Researcher: The starting design is a 65-residue minibinder against a TerB family tellurite resistance protein from an Ignavibacteria bacterium. How does it sit?

Target: MFTQDESNYLRGLIILAAVDRDITESERRFIMDIGKKLGFERRYCAESIEGVLNNEYLDQTIPVFSNPNTAEKFLQDCYRLAMVDNQLNFKEASWINVVAINNNILHVEFMEDS

Starting binder: SLVAILASFTNILPPREFFILYLIIHSILLKKYERKEKEGDKEAEEVERELNKVIRIYFDFAKRN

Modeller: Its second and third helices form the interface. From the second, Tyr22 and His26 hydrogen-bond to target Asn97, Leu23 rests against that same residue, and Arg16 reaches target Leu106. Binder Tyr33, Glu48, Leu51 and Ile55 gather around target Phe90, while binder Tyr58 and Phe59 meet target Tyr79 and Met83, respectively. All structures and outcomes here are computed, with no experiment behind them.

Researcher: The first trial gives the binder asparagine in place of Arg16 and phenylalanine in place of His26. Harmful or helpful?

Modeller: Very helpful, the prediction suggests, and this becomes the template, the design that further changes build on. Asn16 keeps the contact with target Leu106. Phe26 gives up histidine's hydrogen bond to target Asn97 but lies across Phe90, Ala93 and Ser94, and binder Phe19 picks up target His107. A nonpolar ring plausibly suits that largely hydrophobic patch, though the two changes share the credit.

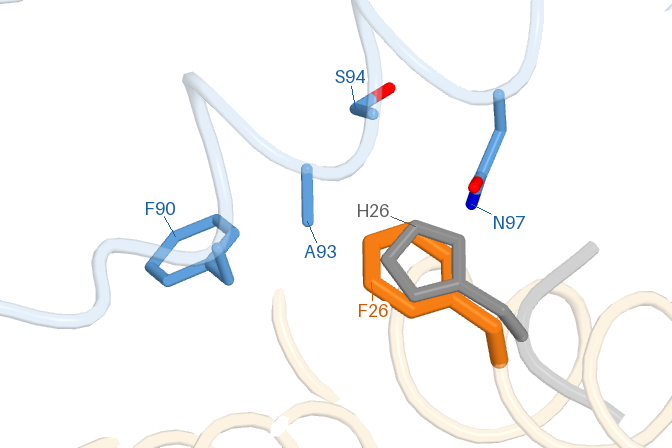
Phenylalanine in place of His26 near target Phe90, Ala93, Ser94 and Asn97, with the old side chain gray, the new one orange and target residues blue. Only one of the repeated predictions is pictured each time, with dashes for its possible hydrogen bonds; the text follows the consensus of the predictions, so the two can differ.

Researcher: Is binding lost with phenylalanine in place of Tyr22?

Modeller: Yes, predicted binding declines sharply, and the binder has no reliable placement. Tyr22 both touches target Asn97 and hydrogen-bonds to it. Phenylalanine keeps the ring and removes only the hydroxyl, so that bond is probably an important anchor.

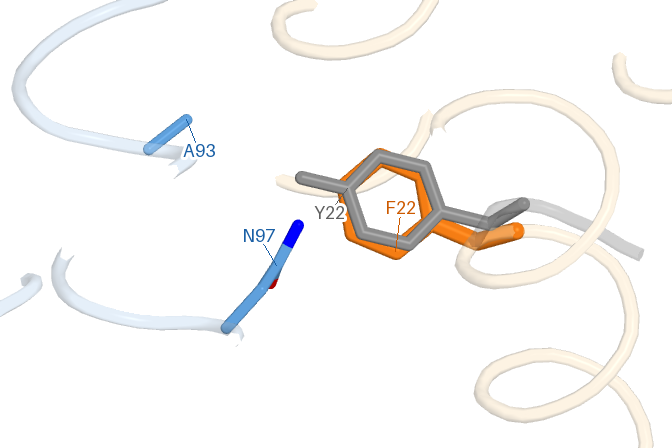
Phenylalanine in place of Tyr22, with target Ala93 and Asn97.

Researcher: With tyrosine in place of Phe26 and asparagine in place of Glu48, does the binder hold on any differently?

Modeller: Yes, it is predicted to lose much of its hold. Both original side chains touch target Phe90, and the variant settles into no convincing arrangement. One change adds a hydroxyl and the other shortens a side chain and removes its charge; this trial cannot separate them.

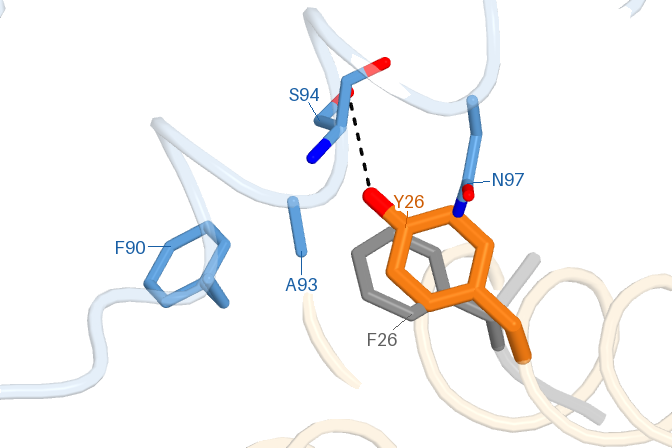
Tyrosine in place of Phe26, with target Phe90, Ala93, Ser94 and Asn97.

Researcher: Do alanine in place of Phe26 and isoleucine in place of Tyr33 compromise recognition?

Modeller: Yes, modelled recognition is compromised, and the binder sits differently. Ile33 still reaches target Phe90, as the tyrosine does, but Ala26 makes no lasting contact. A methyl group presumably cannot cover the patch that the ring does, though either change could contribute.

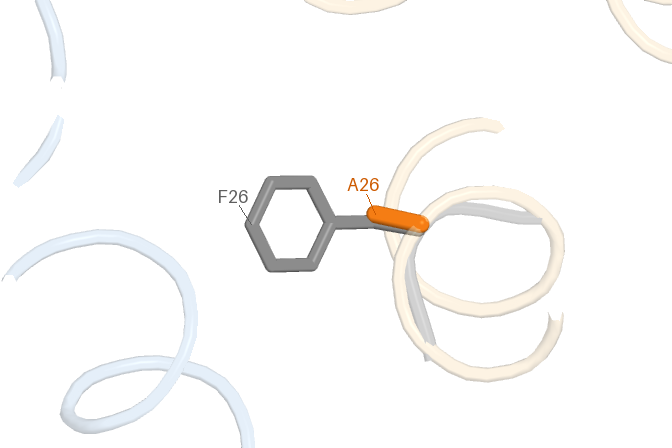
Alanine in place of Phe26, with the old binder laid onto the new pose and no target residue near enough to draw.

Researcher: What happens to binding with asparagine in place of Leu51?

Modeller: It is expected to go down a long way. Asn51 still touches target Phe90, but binder Ile55 loses its contact with that ring. A polar amide is probably a poor substitute for leucine in the hydrophobic cluster around Phe90, even at a similar size.

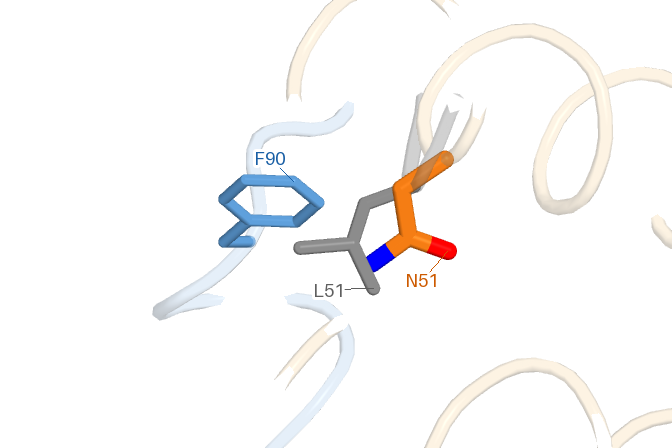
Asparagine in place of Leu51, with target Phe90.

Researcher: Categorise tyrosine in place of Phe26 on its own: affinity-enhancing, affinity-reducing or affinity-neutral.

Modeller: Strongly affinity-reducing in the prediction, with no dependable pose. So this change is damaging even with Glu48 intact. Phe26 fits against target Phe90, Ala93 and Ser94, and I infer that an added hydroxyl either lacks room or is buried without a partner.

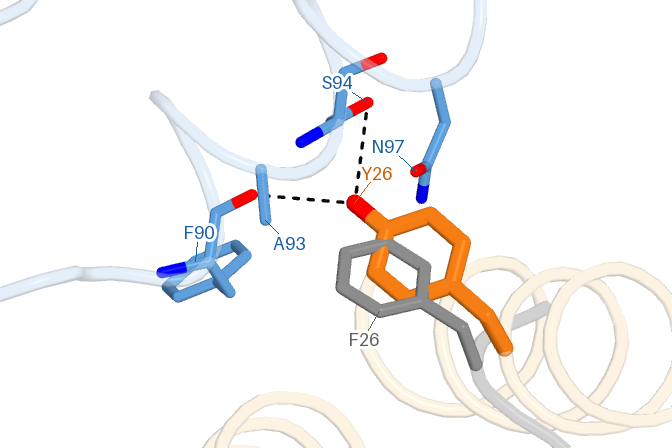
Tyrosine alone in place of Phe26, with target Phe90, Ala93, Ser94 and Asn97.

Researcher: Take serine in place of Asn16, leucine in place of Phe26 and histidine in place of Ala62. Harmful or helpful?

Modeller: Very harmful, going by the prediction. In the template, Asn16 meets target Leu106, Phe26 covers the Phe90 patch, and Ala62 just grazes target Val108. The variant cannot be placed with confidence. Losing the flat ring may matter, but so may the other two changes.

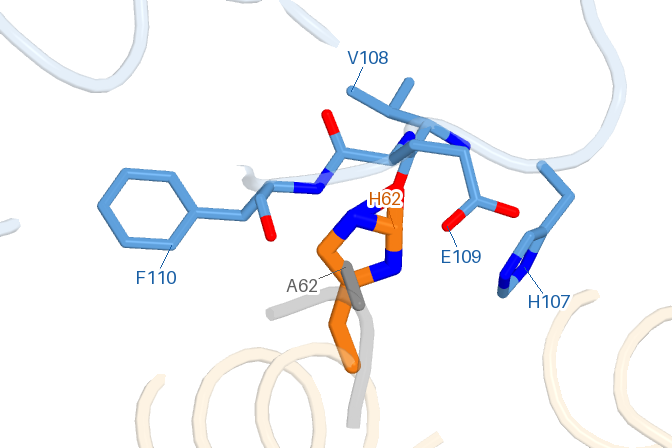
Histidine in place of Ala62, with target His107, Val108, Glu109 and Phe110.

Researcher: Is binding lost with arginine in place of Pro15 and aspartate in place of Leu51?

Modeller: Yes, computed binding falls steeply, leaving no trustworthy pose. Pro15 normally rests on target His107, and Leu51 on target Phe90. Burying a carboxylate against a phenyl ring is usually costly, which would agree with the Asn51 result, but the arginine's part is unknown.

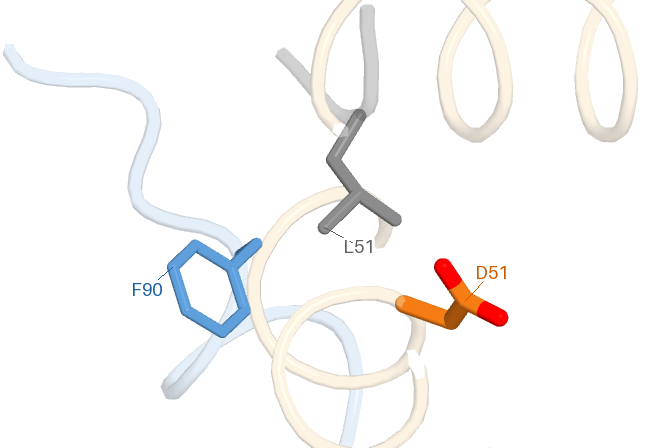
Aspartate in place of Leu51 near target Phe90, with the variant laid onto the earlier pose.

Researcher: If we swap in leucine in place of Phe19, tryptophan in place of Tyr33 and isoleucine in place of Leu51, does the hold change?

Modeller: Yes, the predicted hold is far weaker, and the binder's position becomes uncertain. Phe19 spans target Ala100, Leu106 and His107 in the template, while Tyr33 and Leu51 flank target Phe90. All three replacements are hydrophobic, so shape seems to matter too, although I cannot say at which site.

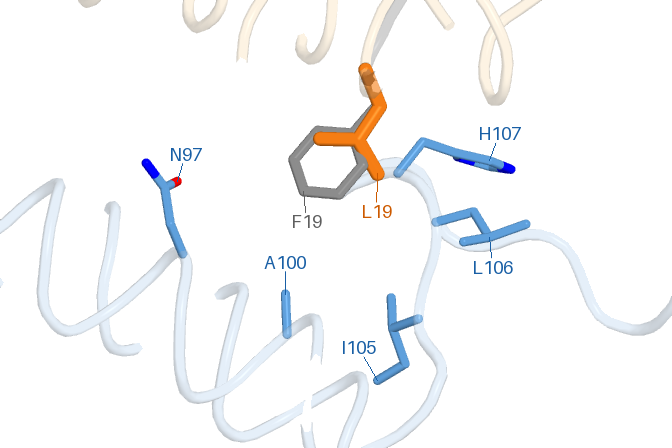
Leucine in place of Phe19 near target Ala100, Leu106 and His107, with the variant laid onto the earlier pose.

Researcher: Does glutamate in place of Arg56 compromise recognition?

Modeller: No, predicted recognition is essentially unaffected, and the template stays. Arg56 only brushes target Met83, and Glu56 has no persistent contact. Reversing the charge is probably tolerated because this position sits at the rim.

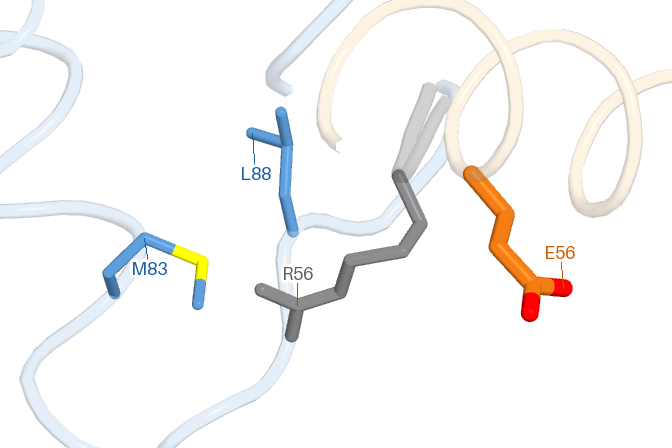
Glutamate in place of Arg56, with target Met83 and Leu88.

Researcher: What happens with glutamate in place of Asn52 and histidine in place of Asn65?

Modeller: Predicted binding stays about where it is, so neither is kept. Asn52 skims target Leu88, Asn89 and Phe90, whereas Glu52 skims only Leu88. At the binder's tail, either residue lies loosely by target Glu109. Binder Tyr58 gains contact with target Tyr79, without evident benefit.

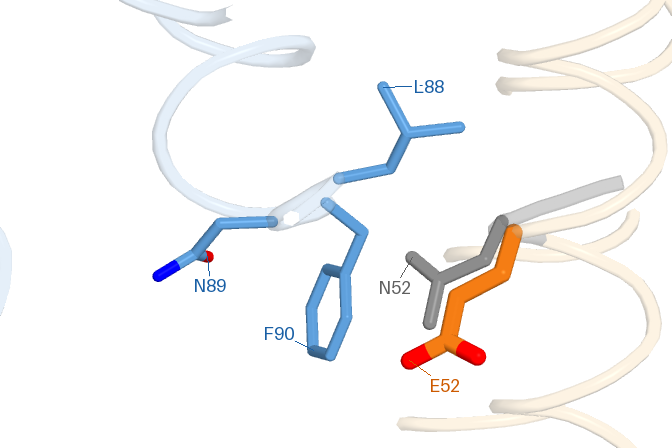
Glutamate in place of Asn52, with target Leu88, Asn89 and Phe90.

Researcher: How would you categorise the affinity effect of tyrosine in place of Phe26 with phenylalanine in place of Ala62?

Modeller: Heavily affinity-reducing, as modelled, and no clear pose emerges. Tyr26 already disrupts the fit at the target's Phe90 patch by itself. A large ring at binder position 62, near target Val108, does not rescue it, and its own effect is hidden.

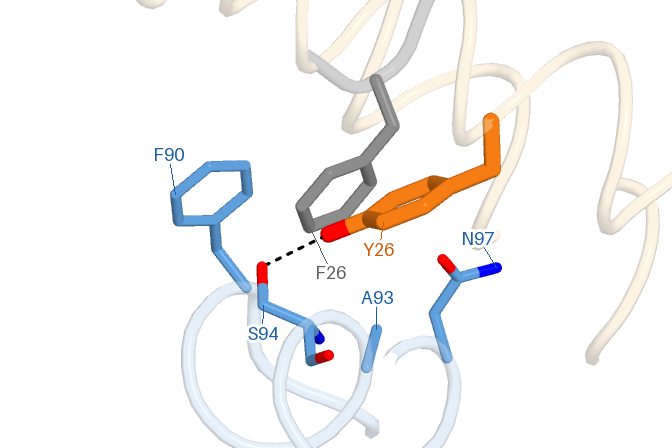
Tyrosine in place of Phe26 in the Phe62 variant, with target Phe90, Ala93, Ser94 and Asn97.

Researcher: Are lysine in place of Leu30, arginine in place of Asn52 and phenylalanine in place of Tyr58 harmful or helpful?

Modeller: Apparently very harmful, with the predicted placement unresolved. Lysine brings a charge to where Leu30 touches target Phe90, arginine adds another nearby, and phenylalanine cannot make Tyr58's hydrogen bond to the backbone of target Val108. Any of these could be responsible.

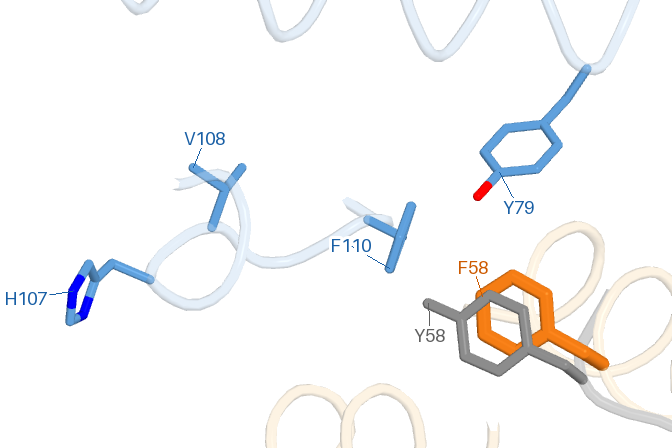
Phenylalanine in place of Tyr58, with target Tyr79, His107, Val108 and Phe110.

Researcher: Is binding lost with leucine in place of Phe26, phenylalanine in place of Leu30 and glycine in place of Phe59?

Modeller: Yes, modelled binding declines, and the binder shifts. Phe30 spreads over target Phe90, Ala93, Ser94 and Asn97, leaving Leu26 only Ala93. Gly59 hardly reaches target Met83, where Phe59 covers both Met83 and Tyr79. Binder Phe19 leaves target Ala100, Leu106 and His107 for Tyr79, to which binder Tyr22 now hydrogen-bonds. The patch seems to attract a ring, but this arrangement is poorer overall.

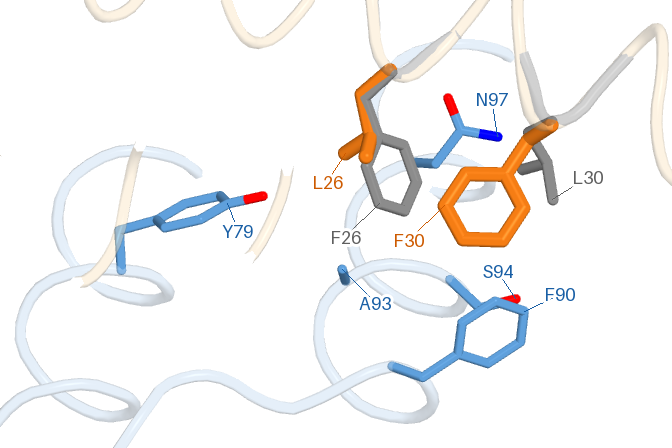
Phenylalanine in place of Leu30 and leucine in place of Phe26 near target Tyr79, Phe90 and Asn97, with the old binder laid onto the new pose.

Researcher: With aspartate in place of Pro15 and leucine in place of Phe26, does the binder hold on differently?

Modeller: Yes, its computed grip is much looser. Asp15 merely brushes target Leu106 and His107, where proline sits firmly on His107. Leu26 loses the ring's contacts and only grazes target Asn97. Both sites loosen, so neither takes the blame alone.

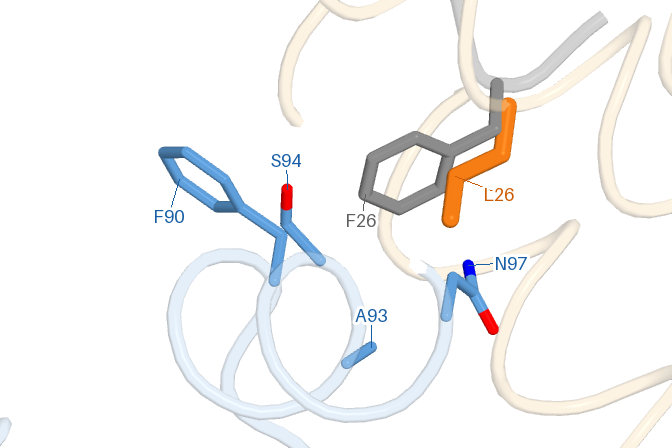
Leucine in place of Phe26, with target Phe90, Ala93, Ser94 and Asn97.

Researcher: Do glutamine in place of Glu50, alanine in place of Ile55 and isoleucine in place of Ala62 compromise recognition?

Modeller: No, predicted recognition improves greatly, and this becomes the template. Position 50 has no steady target contact either way. Ala55 keeps target Leu88 but lets go of Phe90 and Ala93, while Ile62 reaches target Tyr79 and Phe110. Binder Asn16 and Asn52 gain hydrogen bonds to the target backbone at His107 and Phe90, respectively. Binder Tyr58 trades its Val108 bond for contact with target Tyr79. Perhaps the smaller residue at 55 lets the helix settle closer, but no change is isolated.

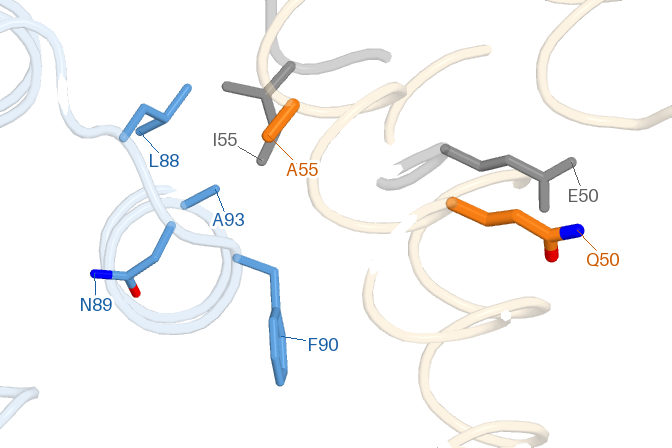
Alanine in place of Ile55 and glutamine in place of Glu50, with target Leu88, Asn89, Phe90 and Ala93.

Researcher: What happens to binding with alanine in place of Ile62?

Modeller: It is expected to go up, and the change is kept. Ala62 gives up target Tyr79 but stays against Phe110 and forms a backbone-to-backbone hydrogen bond with it. Binder Lys63 gains target Phe110 and Glu112, and binder Tyr58 gains target His107. A small side chain probably lets the main chains approach. The previous gain therefore does not need the isoleucine.

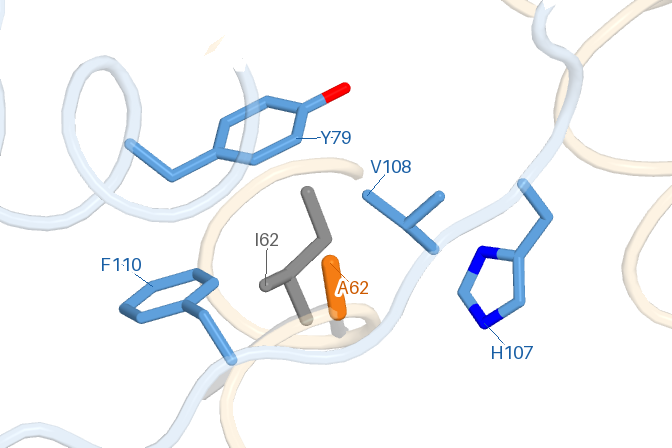
Alanine in place of Ile62, with target Tyr79, His107, Val108 and Phe110.

Researcher: Which design is best overall?

Modeller: That last one, whose predicted interface is confident and far better than the starting one. It carries Asn16, Phe26, Gln50 and Ala55.

Final binder: SLVAILASFTNILPPNEFFILYLIIFSILLKKYERKEKEGDKEAEEVERQLNKVARIYFDFAKRN

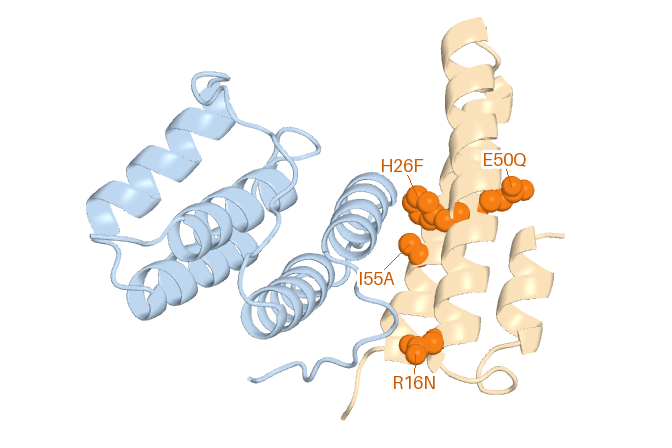
The final complex, with the target pale blue, the binder pale orange and side chains that differ from the start as orange spheres.

Researcher: What does this target want from a binder?

Modeller: The predictions favor a close, mostly hydrophobic collar around target Phe90, including binder Phe26, Leu30, Tyr33 and Leu51, beside a hydrogen bond from binder Tyr22 to target Asn97. Binder Phe59 covers target Tyr79, Met83 and Leu88, while binder Pro15, Asn16, Phe19 and Tyr58 engage the target loop at His107. Alanine is favored over isoleucine at 62 and, less certainly, at 55. At the binder's tail, Lys63 and Arg64 form salt bridges with target Glu112 and Glu109, respectively, though neither is probed by a trial.

The clearest things to avoid in the binder are removing the hydroxyl at 22, adding one at 26, and putting a polar residue at 51. Smaller side chains at 26 also look unfavorable, though they only appear alongside other changes.